The target is a beta-lactamase from Nitrospirota.

Target sequence: MRRVFCALLLALTYAAGASPQPVVAADSLEDAEFAYERGEYTQAARLFSPLAEQGVASAQFYLGLMHEKGRGVRQDNSTALAWFRKAAAQGYAGPQSNLGLMYERGRGVRKDLVRALMWYHIAGAMLKGDEGKAAVKRRDYLTSHMTAEQIEQAQEMARRCQQSQFKQCD

Starting binder: MEDFLLDEDEDENLNEETVILIIKDWLKAFFYFYFEGDLYHAKRDAEDALELAKKYGISLEKVLEILDEAYEEYKKEEEEKKQ

Folding the sequences together gives this model.
Amino acid sequence: MRRVFCALLLALTYAAGASPQPVVAADSLEDAEFAYERGEYTQAARLFSPLAEQGVASAQFYLGLMHEKGRGVRQDNSTALAWFRKAAAQGYAGPQSNLGLMYERGRGVRKDLVRALMWYHIAGAMLKGDEGKAAVKRRDYLTSHMTAEQIEQAQEMARRCQQSQFKQCD
Amino acid sequence: MEDFLLDEDEDENLNEETVILIIKDWLKAFFYFYFEGDLYHAKRDAEDALELAKKYGISLEKVLEILDEAYEEYKKEEEEKKQ
Repeated sequence: MRRVFCALLLALTYAAGASPQPVVAADSLEDAEFAYERGEYTQAARLFSPLAEQGVASAQFYLGLMHEKGRGVRQDNSTALAWFRKAAAQGYAGPQSNLGLMYERGRGVRKDLVRALMWYHIAGAMLKGDEGKAAVKRRDYLTSHMTAEQIEQAQEMARRCQQSQFKQCD
Repeated sequence: MEDFLLDEDEDENLNEETVILIIKDWLKAFFYFYFEGDLYHAKRDAEDALELAKKYGISLEKVLEILDEAYEEYKKEEEEKKQ
């Protein structure tokens, strides 16, 4: 119990472990990510915004996180959802998994466990990097609390969403 | 339609009893992912539970009580899966 609580506090107080990244005047994405990790959220949002509008998926993902949590911008779940959808449609497991969480918890949308599972299933199918593996674990956790009918429904929705290249996911 | 079509959104005013149940569910997920070694999702679930508690004015003292209950329920559910 206390060890778990301490781990929770350590995870929440992530602190100053800055990544040793070269500061390249290239701009834009690396600078924005660095600002975000340092907690300079107003600057991070200013740097991410033009990149996200240009279609850079990681910038869209970070803006989604920032609007969800109110970091450097006004908290707004509808805006967060819109950014996550754009990034998820580019095939990245992180944004797809976060869409799942937004449906699981009713953030900016009506709570919907079947649609949450759909997005976790899609994210887990990537099987790339830590985010894909994490999506599989999230999928399995949620599946253990759902009926076979709900699971089948989510799988069918995932197939339709993927076959439509993310145009029929709602 | 059944309730599995679910809540409209998180902005609805929930009563305190319902908020406590939601926090507990999310803390049970935290324990699941923590013991699976998935610290990303564990951190995410813990943050969400604390933010919900803050939104509805649930004291940290009460959150720690809910955390204890969530752990006991998590353990019980994990043992039942072995049957």

Nothing here was measured: every structure and every effect on binding is a computed prediction.

Introduced into the starting binder, W26Y improves the predicted affinity. With tryptophan at this spot in the first helix, the binder cannot be placed reliably on the target. With tyrosine it can, and the new ring rests against the target's R105. The smaller aromatic may simply fit better beside that arginine. This candidate becomes the template, the design on which further mutations are made.

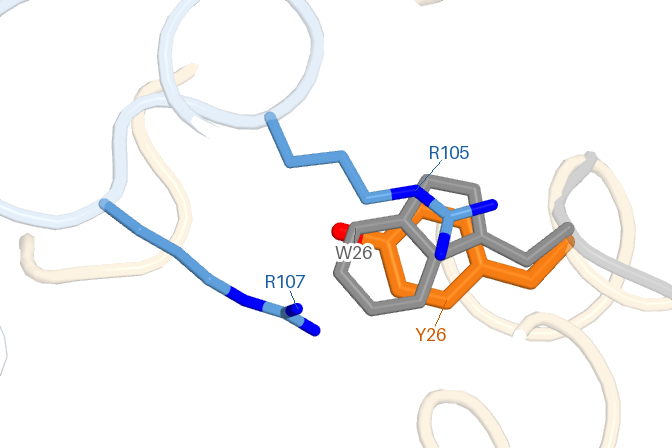
W26Y beside the target's R105 and R107, with the old side chain in gray, the new one in orange and target residues in blue. Throughout, dashed lines are the polar contacts of just the one model drawn; the description keeps to bonds found in a majority of the models.

Variant F33Y shows a large loss in predicted affinity. In the template, F33 reaches from the first helix to the target's K137, R138 and Y141. Tyrosine adds only a hydroxyl, yet the binder no longer has a dependable position. Perhaps there is no room for that group, or no partner to offset the cost of burying it. F33 stays.

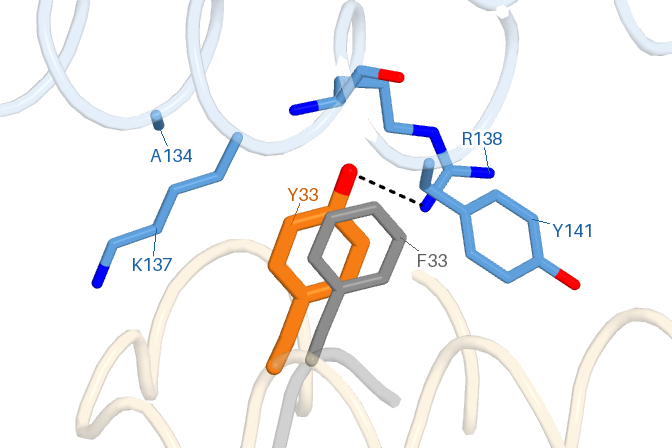
F33Y among the target's A134, K137, R138 and Y141.

With L5T/L67Y, the binder is predicted to hold the target more loosely. Its loop residue L5 only grazes the target's K111, while L67, in the third helix, lies against the target's R2 and F5. With both leucines replaced by more polar residues, the arrangement of the complex becomes uncertain. Neither mutation can be blamed alone, and both are dropped.

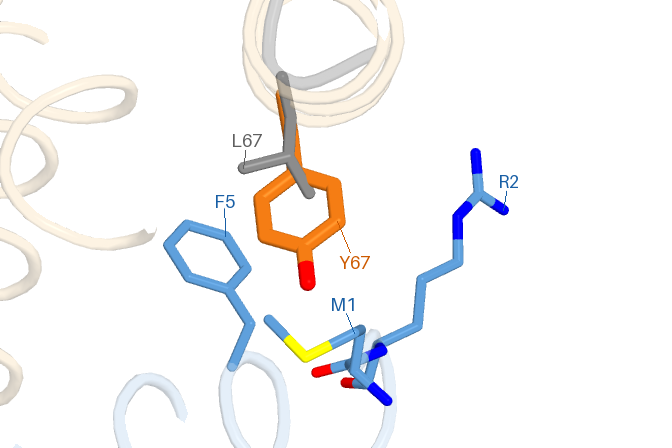
L67Y next to the target's M1, R2 and F5.

Putting F30V/D48Y into the template severely compromises the modelled affinity. The binder's F30, in the first helix, meets the target's hydrophobic F5 and L8. Its D48, in the second, forms salt bridges with the target's K69, R105 and R107. Valine offers less surface and tyrosine has no negative charge, so either could be why this candidate finds no clear placement. The template is unchanged.

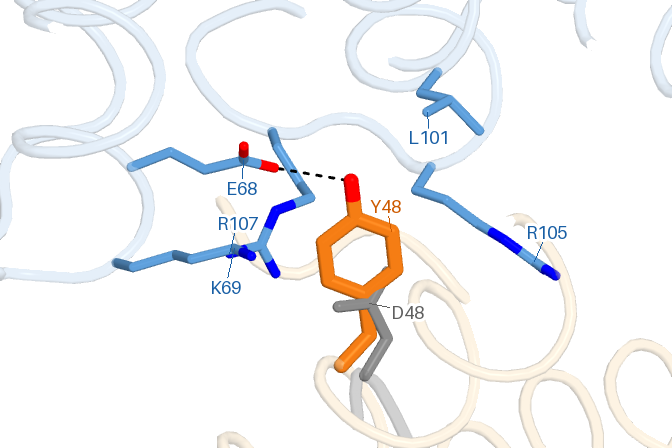
D48Y with the target's E68, K69, L101, R105 and R107.

The H41W candidate brings a gain in predicted affinity. Histidine at this second-helix position touches the target's A134 and R138. Tryptophan keeps those contacts, extends to S97, L101 and Y120, and hydrogen bonds to the backbone of A134. The larger ring seems to fill space that histidine leaves empty. Elsewhere, the binder's E8 gains a salt bridge to the target's R107. H41W joins the template.

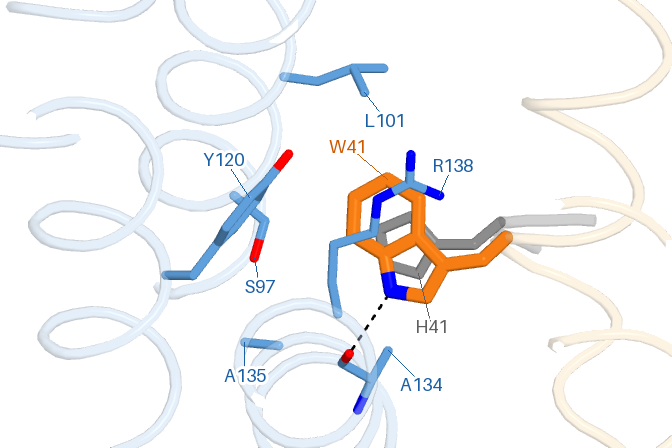
H41W among the target's S97, L101, Y120, A134 and R138.

Carrying E8D, the binder is expected to bind about as tightly as the template. The shorter acid in this loop gives up the salt bridge to the target's R107 and sits against G108 instead. That suggests the bridge adds little, as is often true of charge pairs on flexible loops. The mutation is not kept.

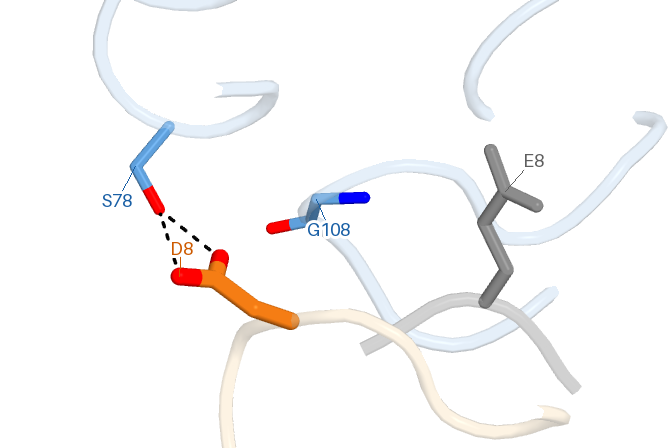
E8D near the target's S78 and G108, with the old binder overlaid on the new pose.

Introducing L67G leaves the computed affinity roughly conserved. Without its side chain, this third-helix position loses the target's R2 and F5 and only brushes V4. The binder also shifts: its F30 leaves the target's F5 for A7 and A11, and its F31 moves from the target's M1 to V4. The new contacts may make up for the old. The template retains L67.

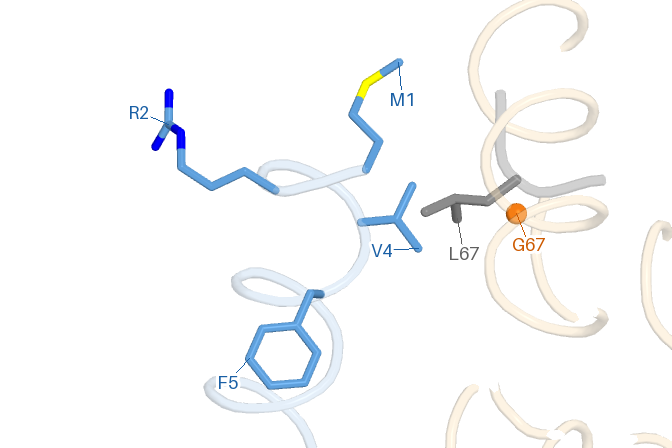
L67G beside the target's M1, R2, V4 and F5.

Variant L64Y makes no real difference to predicted affinity. Leucine here, also in the third helix, touches the target's R2. Tyrosine does too and adds C6, while the binder's D68 loses its contact with R2. There appears to be room for a ring but no net reward, and L64 stays.

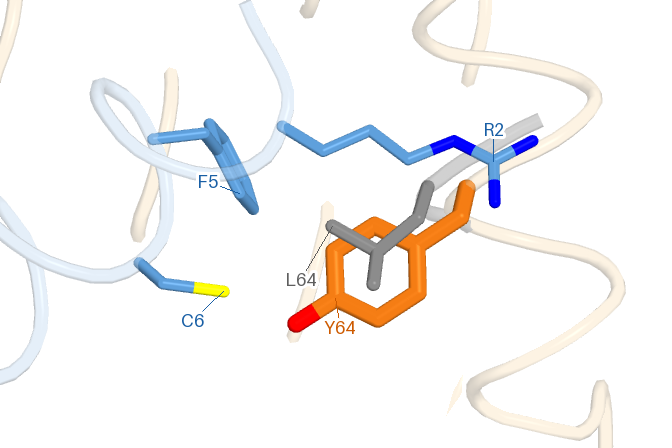
L64Y with the target's R2, F5 and C6.

With R44Y, the modelled binding is looser. The binder's R44, in the second helix, makes a salt bridge with the target's E68, hydrogen bonds to N98 and touches L101, although it sits near the positive K69, R105 and R107. Tyrosine removes that repulsion and keeps N98 and L101, but trades the salt bridge for a hydrogen bond. The binder's W41 also loses the target's L101 and Y120, so the rigid ring may be disturbing its neighbor. The candidate is set aside.

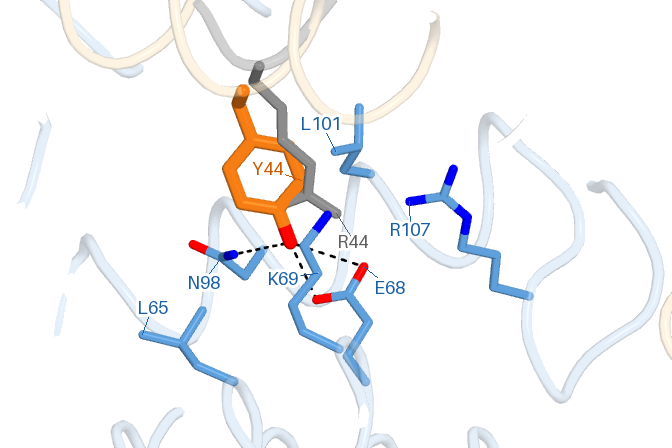
R44Y among the target's E68, K69, N98, L101 and R107.

Made together, W41D/Y71V sharply reduce the predicted affinity. Aspartate at binder position 41 gains a salt bridge to the target's R138 but abandons S97, L101, Y120 and A134. In the third helix, V71 still touches the target's M1, as the tyrosine does. The contacts point to the missing tryptophan as the likelier cause, though the pair does not prove it. Neither mutation is kept.

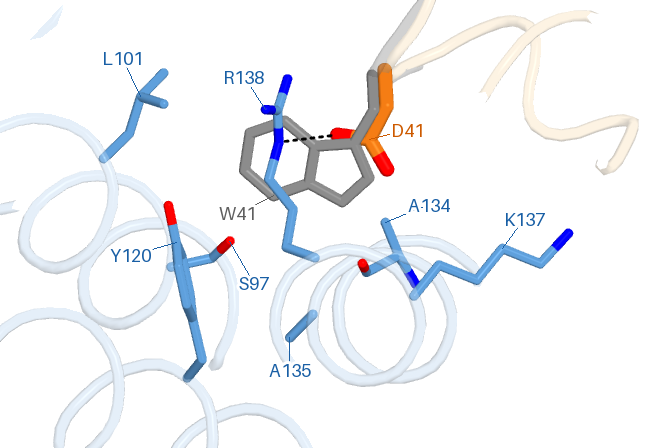
W41D with the target's S97, L101, Y120, A134 and R138.

The D7Q/E51D candidate shows a gain in computed affinity. In the binder's opening loop, D7 hardly reaches the target's G106, whereas Q7 lies against K111 and hydrogen bonds to its backbone. Nearby, the binder's F4 picks up the target's Y141 and L142, plus a backbone hydrogen bond to K111. In the second helix, D51 keeps the glutamate's salt bridge to the target's K69 with less packing. A better seated loop is a plausible explanation, but the mutations are tested only as a pair, and both enter the template.

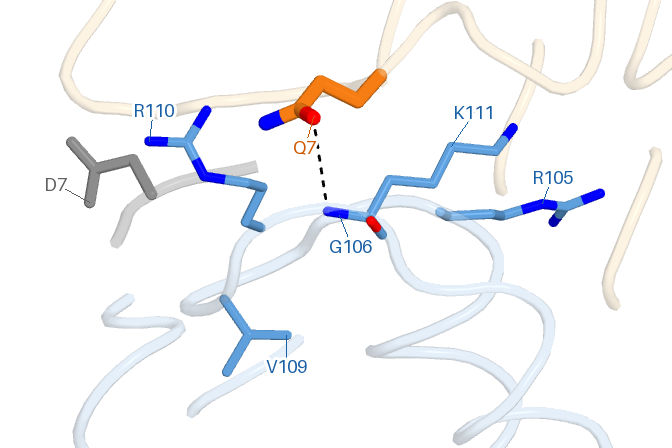
D7Q near the target's G106, R110 and K111, with the old binder overlaid on the new pose.

With E47K/L64V, the binder is predicted to bind much as the template does. Its second-helix E47 only skims the target's K69 and R71; lysine reaches T13 but brings a positive charge close to R71. The binder's V64 keeps the target's R2 and adds C6. The first helix gains some hydrophobic contact while the binder's F4 loses some, so the effects may cancel. The template stands.

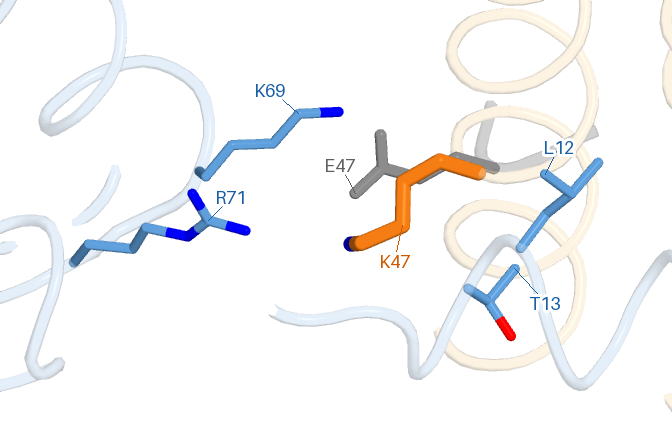
E47K beside the target's L12, T13, K69 and R71.

Introduced into the template, R44E/L67M lowers the expected affinity. Reversing the charge at binder position 44 creates a salt bridge with the target's K69, but turns attraction to its E68 into repulsion. Methionine at binder position 67 makes no lasting contact where leucine meets the target's R2 and F5. Since glycine is tolerated there in an earlier template, R44E is the stronger suspect. Both are discarded.

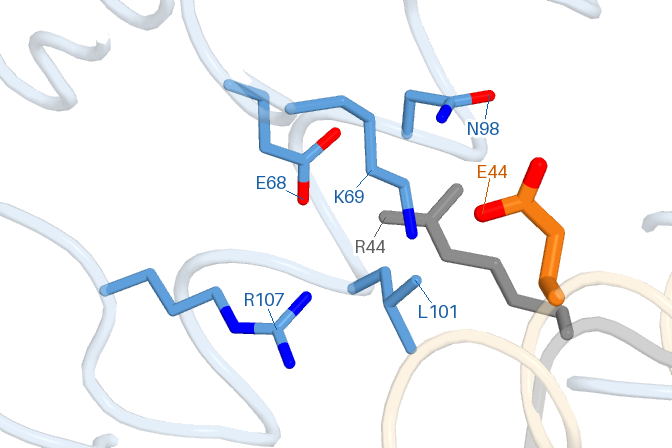
R44E among the target's E68, K69, N98, L101 and R107.

Variant E8Y/R44V comes out with higher predicted affinity. Tyrosine at binder position 8 exchanges the glutamate's salt bridge to the target's R107 and backbone hydrogen bond with R105 for packing against R105 and K111. The binder's E10 takes over the R107 bridge and bonds to the backbone of the target's G106, while the binder's D11 hydrogen bonds to the target's N77.

Valine at position 44 makes only glancing contact with the target's L101 and R105. It forfeits the arginine's bonds to E68 and N98, but removes a positive charge from beside K69 and R107 without adding a ring or an acid. That relief, the rearranged loop or both could account for the gain. The pair is carried forward.

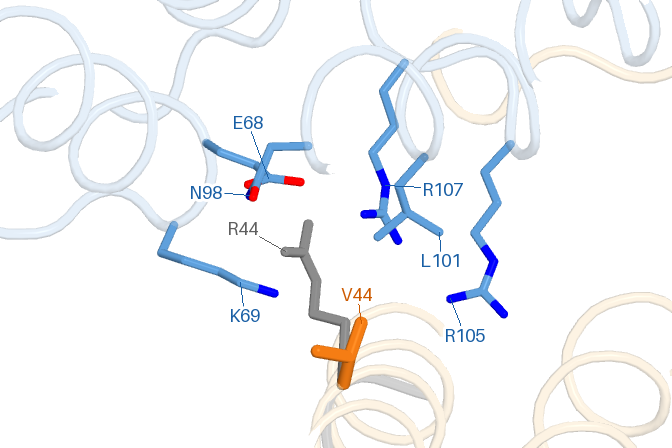
R44V with the target's E68, K69, N98, L101, R105 and R107.

With K43I, modelled binding is about as tight as before. Lysine and isoleucine at this second-helix position both lean on the target's L12, which suggests the contact needs only a stretch of hydrocarbon. Other contacts come and go around the interface, and the template keeps K43.

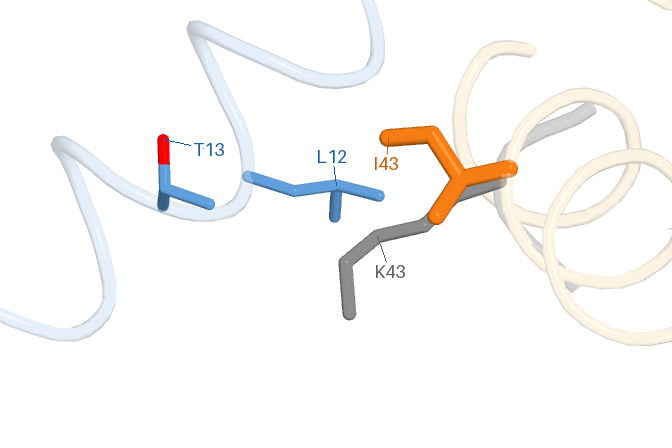
K43I next to the target's L12 and T13.

Adding Y26D/Y34L compromises the predicted affinity. Both sit in the first helix. D26 stays against the target's R105 and even gains a salt bridge, while L34 loses the tyrosine's contact with the target's L8. The binder's L6, D38 and K43 also lose contacts. The new charge pair apparently cannot make up for what goes with the rings, though their separate shares are unknown. Both tyrosines stay.

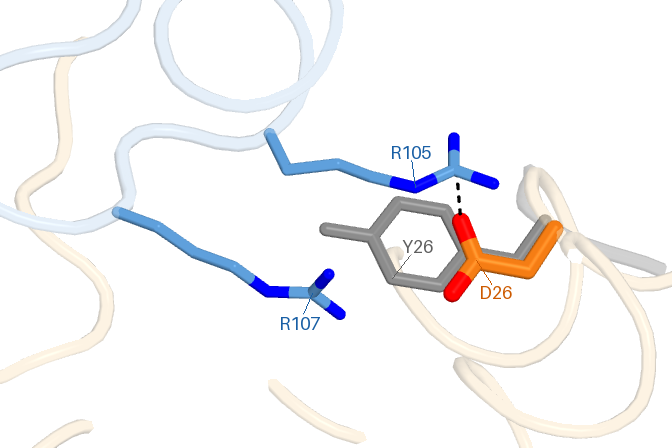
Y26D beside the target's R105 and R107.

The Y8E/W41F candidate suffers a large loss in computed affinity. Glutamate at binder position 8 recovers its earlier bonds to the target's R105 and R107, while the binder's E10 and D11 lose their newer ones. Phenylalanine at position 41 still touches the target's A134 and R138, but misses S97 and has no ring NH to offer the A134 backbone. Either change may contribute, and neither is adopted.

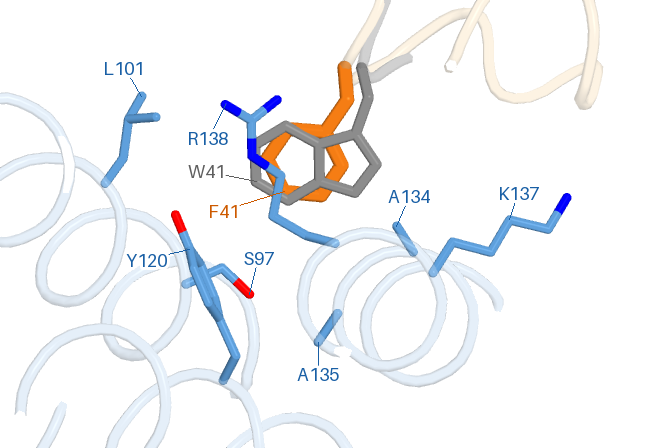
W41F among the target's S97, L101, Y120, A134 and R138.

The best design overall therefore carries D7Q/E8Y/W26Y/H41W/R44V/E51D. It has a confidently modelled interface and is predicted to bind far better than the starting binder.

Its sequence: MEDFLLQYDEDENLNEETVILIIKDYLKAFFYFYFEGDLYWAKVDAEDALDLAKKYGISLEKVLEILDEAYEEYKKEEEEKKQ

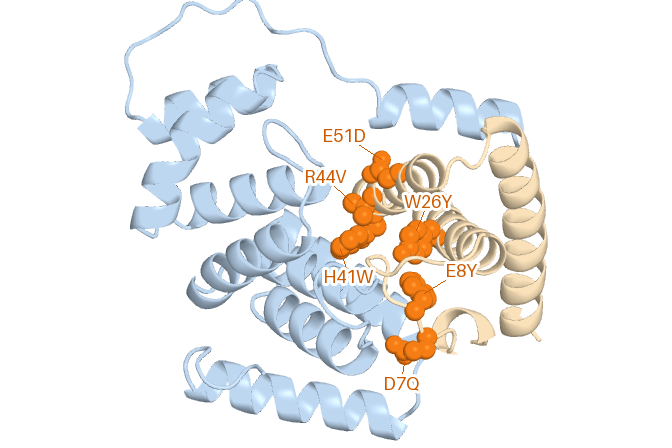
The whole final complex, with the target in pale blue, the binder in pale orange and side chains that differ from the start as orange spheres.

For this target, the predictions favor particular aromatic side chains in the binder's first two helices. The clearest cases are tryptophan at 41, against the target's S97, A134 and R138; phenylalanine at 33, against K137, R138 and Y141; and tyrosine at 26, against R105. The binder's F30 and Y34 cover the hydrophobic patch at the target's F5 and L8, though the evidence for them comes only from paired mutations.

Around those rings, the favored design answers a positively charged surface with acids. The binder's D45, D48 and D51 together engage the target's K69, R105, R107 and R138. Its opening loop, with Q7 and Y8, follows the target from R105 to K111 using packing, backbone hydrogen bonds and salt bridges from the binder's D9 and E10. Position 44 faces mixed charges, and small, neutral valine does well there, at least alongside Y8. Binder positions 43, 47 and 64 appear forgiving, and 67 can lose its side chain if the binder shifts.

The predictions argue against tyrosine at 33 or 44 and tryptophan at 26. With the caution due to paired mutations, they also disfavor shrinking W41 or F30, replacing Y26 and Y34, removing the charge of D48 and putting an acid at 44. A new salt bridge is no guarantee of improvement: every candidate that trades an interface ring for one is predicted to bind more weakly.